# Mutating a nanobody against an MmcQ/YjbR family protein

The target is an MmcQ/YjbR family DNA-binding protein from Bacillota.

Target sequence: MTFQETISAYIQERYQITPDFPFKKHPDYLVFRHPRNAKWFALIMPLDAQLLGATENKQLTILTVKLAPELIALLKNQPGYFPAYHMNKEHWLSLSEEIPLSQVFSFIDESYQRSY

Starting nanobody, numbered sequentially rather than by an antibody scheme: QVQLVESGGGLVQAGGTLKLSCAASGSNGDFDLMAWYRQAPGKQRELVASILRSGRTYYADSVKGRFTISKDNAENTLYLRMNSLKPEDTAVYYCKAEGAYLEGQIEYWGQGTQVTVSS

Folding the sequences together gives this model.
């Protein structure tokens, strides 16, 4: 399964939430909304790695989640993490599929709770 | 500049029906999501129902089966048909429209319309 499929399956199993595709110019970008208030808590964006500062023209799928600012400060410079792509960089963090799934799922759960 | 104007609120007896309208102006009407929220005295504002550009809808459990959200894209107007109203439905009802940008959600809110359900 792809990174996107794995995340979508986790969110579906745990929260019974299906993704939305709100971006007309990026129909493959998707968001997950908290059902209580419709706030986004997870975004998945397949993008060119050059948009994140890589020199190679390579496709990369990132997950962007809402986390505590102090956790973001610790993680943002570590391998596989990136300052949030477009979203507010103090409250959001982007990560790639090289991050262990157990951590990915933990961050999704934290983002869901912070969006409550 | 986007403006949302709600109408159709009022006083109704329990078991009654109301239809709320929200006219959106100052845009081309291309919102990702439109929604109804409500706020009862002393409570937090809560999502009642939403409709996506795709037409997919969501309803809070407390209104599921009684309320119907719909949108007229030609008129750029959001509706909420409320059947089998209960005193617990008494609240100010707010229309929200939402634009989706890579930088986040941009929300537009109406000023609200009062719905009062008497027993």
């Amino acid at each position: 399964m792809t990174f996107q499929e794995t995340i979508s399956a986790y969110i579906q199993e745990r929260y019974q939430i299906t993704p939305d595709f709100p971006f007309k110019k990026h129909p493959d970008y998707l968001v997950f909304r908290h059902p209580r208030n419709a706030k986004w808590f997870a975004l998945i964006m397949p993008l060119d790695a050059q948009l994140l500062g890589a020199t190679e023209n390579k496709q990369l799928t990132i997950l962007t989640v809402k986390l505590a600012p102090e956790l973001i400060a610790l993680l943002k410079n570590q391998p596989g993490y990136f300052p949030a792509y477009h979203m507010n960089k103090e409250h959001w963090l982007s990560l790639s599929e090289e991050i262990p799934l157990s951590q990915v799922f933990s961050f999704i759960d934290e983002s869901y709770q912070r969006s409550y | 500049q986007v403006q949302l104007v709600e109408s159709g609120g009022g006083l109704v007896q329990a078991g009654g029906t109301l239809k709320l309208s929200c006219a959106a102006s100052g845009s081309n009407g291309d919102f990702d999501l439109m929604a109804w929220y409500r706020q009862a005295p002393g409570k937090q504002r809560e999502l009642v129902a939403s409709i996506l550009r795709s037409g997919r809808t969501y309803y809070a459990d407390s209104v599921k089966g009684r309320f119907t959200i719909s949108k007229d894209n030609a008129e750029n107007t959001l509706y909420l048909r409320m059947n089998s109203l209960k005193p617990e439905d008494t609240a100010v009802y707010y229309c929200k429209a939402e634009g989706a940008y890579l930088e986040g959600q941009i929300e537009y809110w109406g000023q609200g319309t009062q719905v009062t359900v008497s027993s």

All structures here were computed, not measured, as was every verdict on whether a mutation strengthened, weakened or maintained binding.

## CDR1 and the target's Lys24

Round 1 tried D30Y in CDR1, and the predicted effect was strongly negative. The binder's Asp30 had formed a salt bridge with the target's Lys24. With tyrosine there, the complex could not be modelled reliably, so its contacts were unknown. Losing the charge pair or adding a bulky ring may have been responsible. The starting sequence remained the working design.

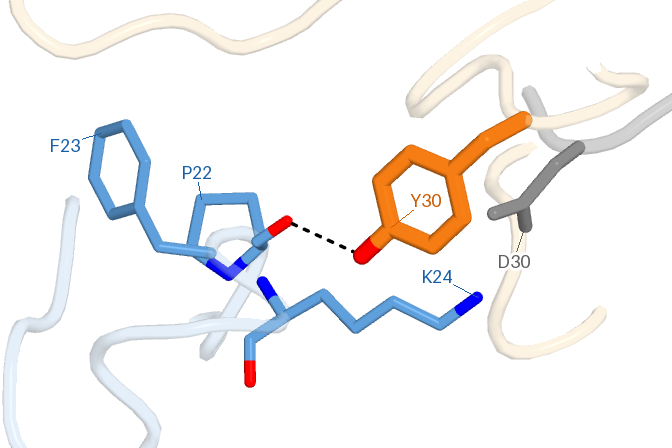
D30Y near the target's Pro22, Phe23 and Lys24, with the old side chain in gray, the new one in orange and target residues in blue. These views use one predicted model apiece and draw its polar contacts as dashes; the text follows the consensus of the predictions, so the two can differ.

## CDR3 and the target's aromatic residues

In round 2, G99L in CDR3 had a positive predicted effect and entered the working design. Neither glycine nor leucine made lasting contact with the target. Elsewhere, the binder's Asp32 and Arg56 lost their salt bridges to the target's Arg33 and Asp20, respectively, and its Arg53 lost a hydrogen bond to the backbone of target Pro22. These contacts did not explain the gain. Glycine is unusually flexible, so replacing it may have steadied the loop.

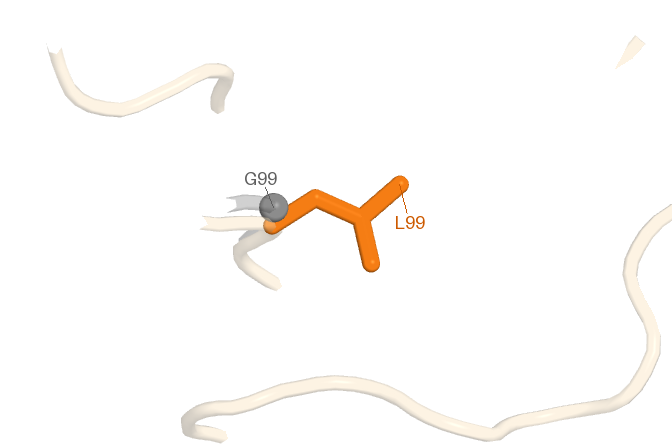
G99L, with no target residue near enough to be drawn.

Round 3 introduced Q105P, also in CDR3. Its predicted effect was positive, and it was kept. Gln105 had hydrogen-bonded to the backbone of the target's Ala38 and Trp40 and rested against Lys39 and Trp40. Proline retained only the contact with Trp40. The binder's Glu107 also lost its salt bridge to target Lys39, while Asp32 regained its bridge to target Arg33 and Asp30 settled against target Lys24. Proline restricts the backbone and offers a nonpolar ring to an aromatic neighbor, which may have outweighed the lost polar bonds.

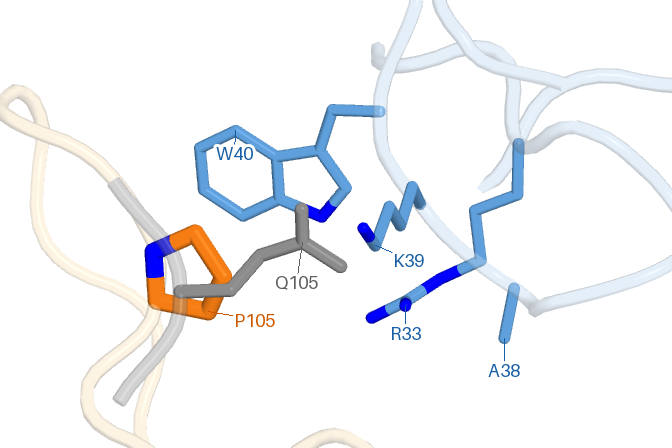
Q105P beside the target's Arg33, Ala38, Lys39 and Trp40.

The CDR3 mutation L102I, in round 4, had a large negative predicted effect and was discarded. Like leucine, isoleucine lay against the target's Phe23, Tyr29 and His86, but the neighboring binder residue Glu103 lost its hydrogen bond to His86. Isoleucine has the same mass as leucine but branches closer to the backbone, at the beta carbon. That difference in shape may have disturbed the loop.

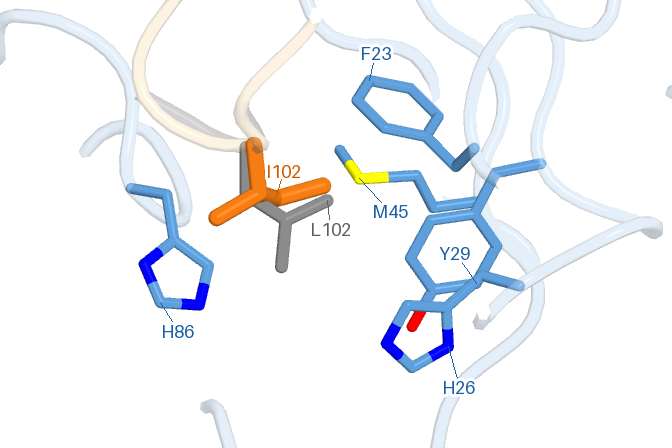
L102I among the target's Phe23, His26, Tyr29, Met45 and His86.

## A CDR2 glycine

Round 5 tested G55D in CDR2, with a neutral predicted effect. Neither residue engaged the target consistently, so the added negative charge apparently had nothing to attract or repel. The working design kept Gly55.

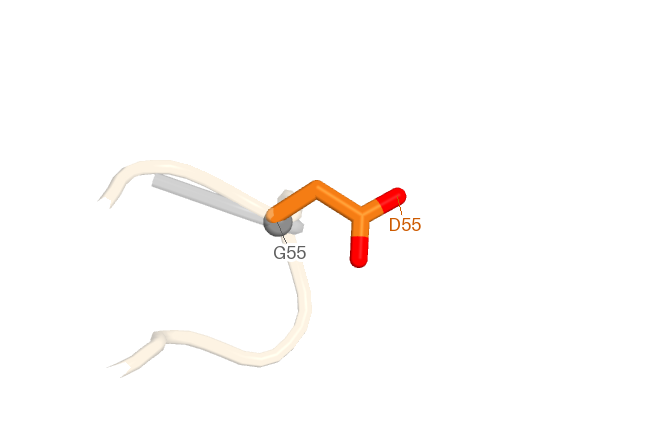
G55D, with no target residue close enough to appear.

## CDR3 at Phe23, Tyr29 and His86

For L102V in round 6, the predicted effect was strongly negative, and leucine stayed. Valine still reached the target's Phe23, Tyr29 and His86, but the bond from binder Glu103 to His86 disappeared. The binder's Asp30 and Arg53 also stopped nestling against target Lys24. Valine is shorter than leucine and shares isoleucine's early branch, which suggested that this site needed a particular shape as well as a hydrophobic side chain.

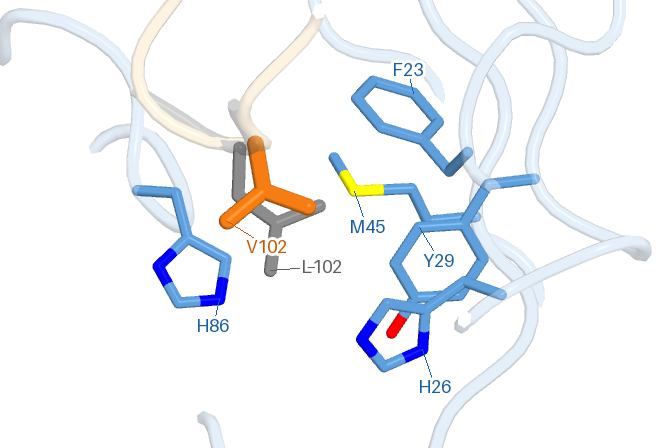
L102V with the target's Phe23, His26, Tyr29, Met45 and His86.

## Around the target's Asp20 and Arg33

Round 7 made L52E in CDR2. The predicted effect was negligible, and the mutation was not adopted. Leu52 had leaned on the target's Asp20, and glutamate did the same while bringing two negative charges close together. The binder's Asp32 also lost its salt bridge to target Arg33. Both changes looked unfavorable, so the contacts did not account for the tolerance.

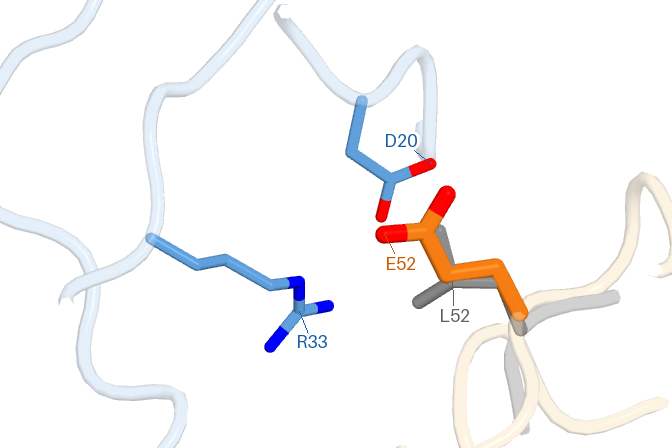
L52E near the target's Asp20 and Arg33.

In round 8 came D32S in CDR1, whose positive predicted effect earned it a place in the working design alongside Leu99 and Pro105. Aspartate had touched the target's Pro22 and formed a salt bridge with its Arg33. Serine kept only the Pro22 contact. The bridge had come and gone in earlier rounds and may have been worth little, especially as the binder's Glu98 also paired with that arginine. A charged group is costly to strip of water, so a small, neutral side chain may have suited the spot better.

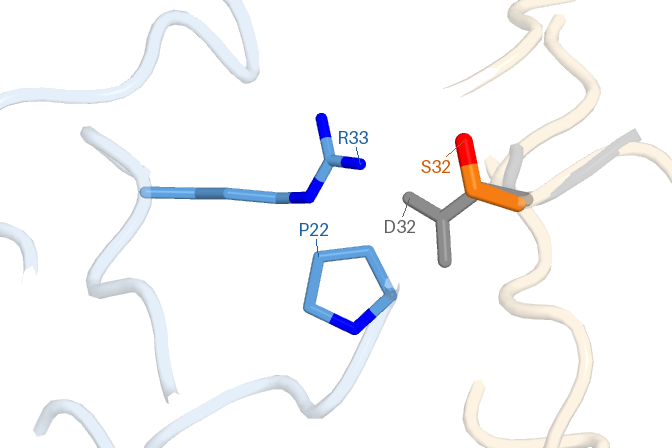
D32S next to the target's Pro22 and Arg33.

## CDR3 against Trp40

Round 9 tried P105Y, and the predicted effect was sharply negative. Tyrosine met the target's Trp40 just as proline had, so the contacts alone offered no explanation. Proline had now outperformed both glutamine and tyrosine, consistent with a benefit from its compact ring or constrained backbone. It stayed in the working design.

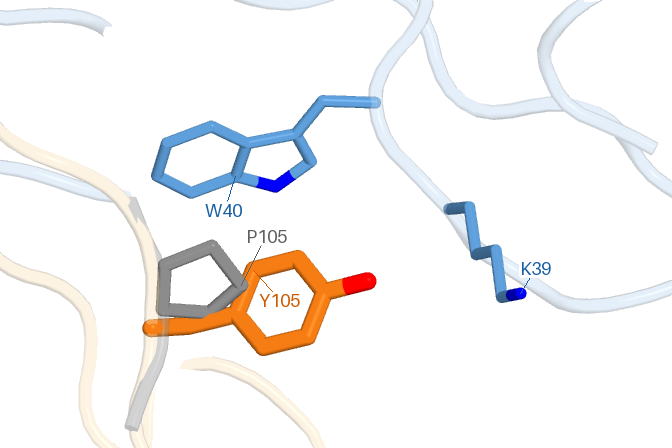
P105Y beside the target's Lys39 and Trp40.

A100T, the CDR3 mutation of round 10, had a negative predicted effect and was dropped. Ala100 sat against the target's Pro22, Phe23 and Trp40, and threonine touched the same residues. However, the binder's Leu102 lost a contact it then had with target His26, and Arg56 no longer rested against target Thr18. Alanine's methyl group may already have filled the available space, so that anything larger nudged the binder out of place.

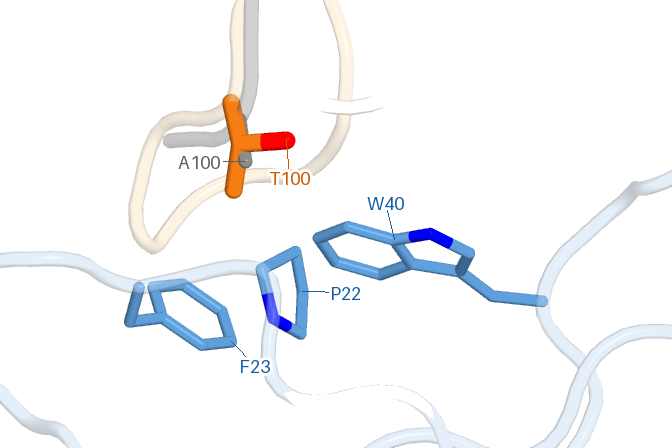
A100T against the target's Pro22, Phe23 and Trp40.

## The target's Pro35 and Arg33

Round 11 removed a hydroxyl group from CDR2 with Y58F, and the predicted effect was neutral. Tyr58 had lain against the target's Pro35 and hydrogen-bonded to its backbone. Phenylalanine preserved the ring contact without the bond, and the binder's Arg56 eased away from target Thr18. The hydroxyl therefore seemed dispensable, though the working design retained tyrosine.

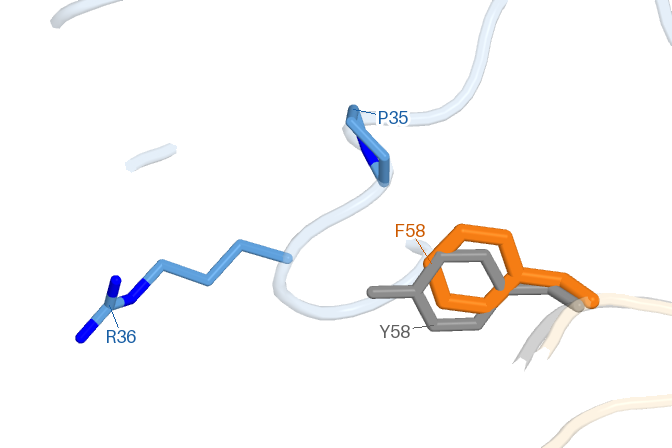
Y58F near the target's Pro35 and Arg36.

With L33R in CDR1, round 12 produced a negative predicted effect, and leucine was retained. The binder's Leu33 had rested against the target's Arg33. The new arginine kept that contact and reached target Ala38, but placed one positive charge beside another. The binder's Asp30 lost its hold on target Lys24, salt bridge included, and framework Tyr37 lost its hydrogen bond to the backbone of target Asn37. Repulsion or added bulk plausibly unsettled this region.

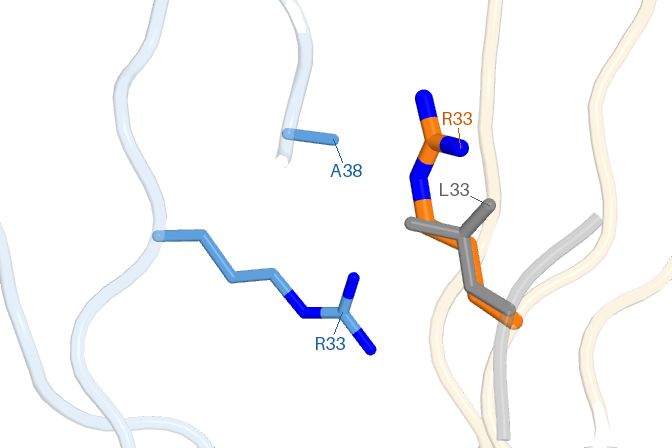
The binder's L33R beside the target's Arg33 and Ala38.

## CDR2 at Thr18 and Pro19

R56K in round 13 made no real difference to predicted binding. Arg56, in CDR2, had lain along the target's Thr18, hydrogen-bonding to its side chain and to the backbone of Thr18 and Pro19. Lysine kept only the bond to the Thr18 side chain, suggesting that the other interactions contributed little. Arginine remained in the working design.

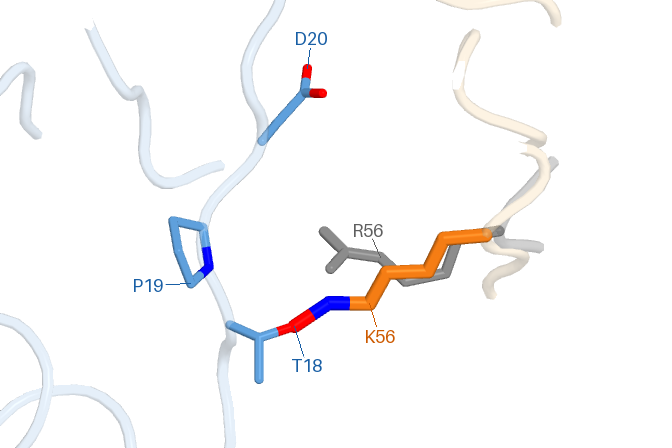
R56K with the target's Thr18, Pro19 and Asp20.

## CDR3 among the aromatic rings

Round 14 tested L102S, which had a large negative predicted effect and was set aside. Leucine had been in contact with the target's Phe23, His26, Tyr29 and His86, whereas serine reached only His86. The binder's Glu103 lost both its hydrogen bond and its close fit to that histidine. A small polar side chain probably left the aromatic surface unfilled. Every replacement of Leu102 had cost the Glu103 bond, suggesting that leucine also helped position its neighbor.

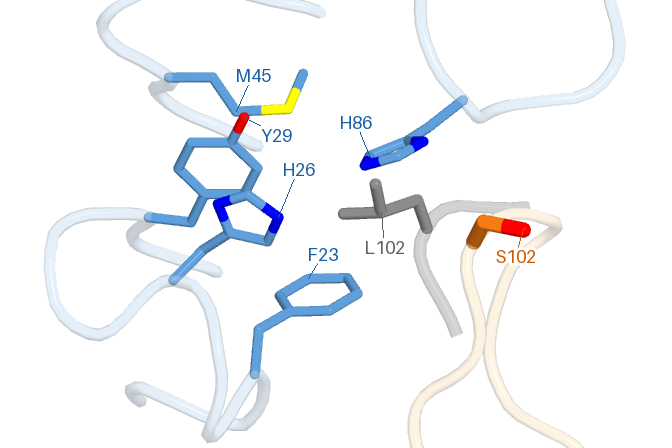
L102S among the target's Phe23, His26, Tyr29, Met45 and His86.

The predicted effect of A100M, in round 15, was heavily negative, so alanine stayed. Methionine touched the same target residues, Pro22, Phe23 and Trp40, and the contacts themselves revealed no cause. Since this longer side chain fared worse than threonine despite being hydrophobic, limited room was the likeliest explanation.

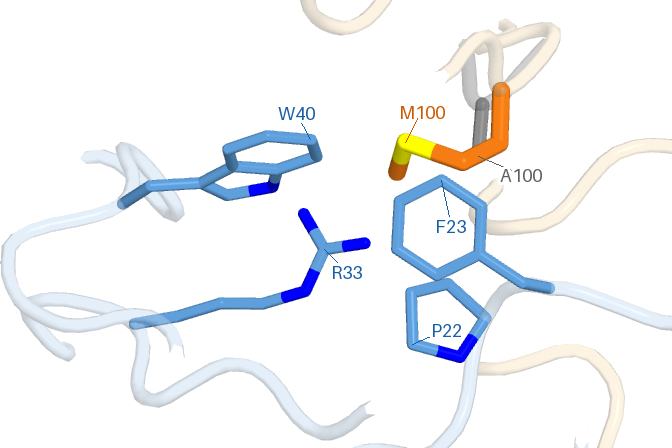
A100M with the target's Pro22, Phe23, Arg33 and Trp40.

## CDR2 beside the Thr18–Asp20 loop

Round 16 made R56H, with a neutral predicted effect, and the working design was unchanged. Histidine kept none of arginine's bonds to the target's Thr18 and Pro19 and formed no persistent contact of its own. As with lysine, this implied that a well-connected residue can add little to predicted binding.

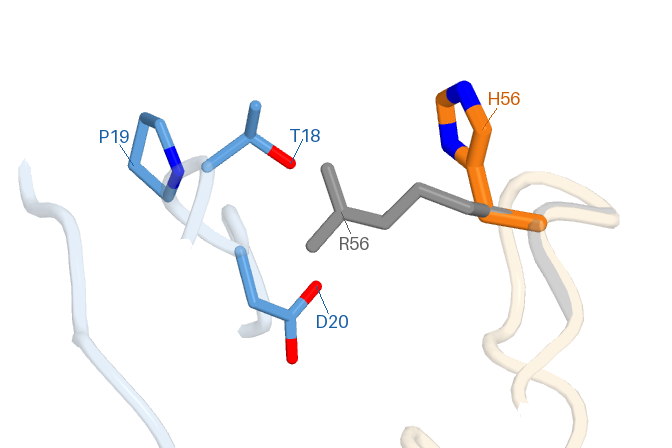
R56H near the target's Thr18, Pro19 and Asp20.

## What the target wants from a binder

The best design carried G99L, Q105P and D32S. Its predicted binding was far better than that of the starting nanobody, and its interface was modelled with confidence.

Final sequence: QVQLVESGGGLVQAGGTLKLSCAASGSNGDFSLMAWYRQAPGKQRELVASILRSGRTYYADSVKGRFTISKDNAENTLYLRMNSLKPEDTAVYYCKAELAYLEGPIEYWGQGTQVTVSS

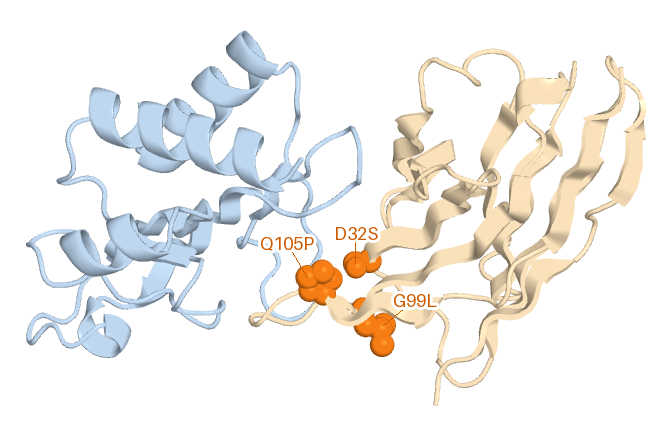
The final complex, with the target in pale blue, the binder in pale orange and the side chains that differ from the start as orange spheres.

The predictions favor a CDR3 closely fitted to the target's aromatic residues. That means a small alanine at binder position 100 against Pro22, Phe23 and Trp40, leucine at 102 against Phe23, His26, Tyr29 and His86, and proline at 105 against Trp40. They also prefer leucine to glycine at 99, even without direct contact. In CDR1 they favor aspartate at 30 opposite target Lys24, a small neutral serine at 32 by Pro22, and nonpolar leucine at 33 beside the target's Arg33.

The binder's Arg53, Glu98, Glu103 and framework Tyr37 and Leu47 also made contacts in the final model but were never mutated. CDR2 positions 52, 55, 56 and 58 tolerated the replacements tried, without gain.

The predictions argue against larger side chains at 100, beta-branched or small polar ones at 102, tyrosine at 30 or 105, and a positive charge at 33 facing the target's arginine. Overall, they favor close fit in CDR3 over simply accumulating hydrogen bonds and salt bridges.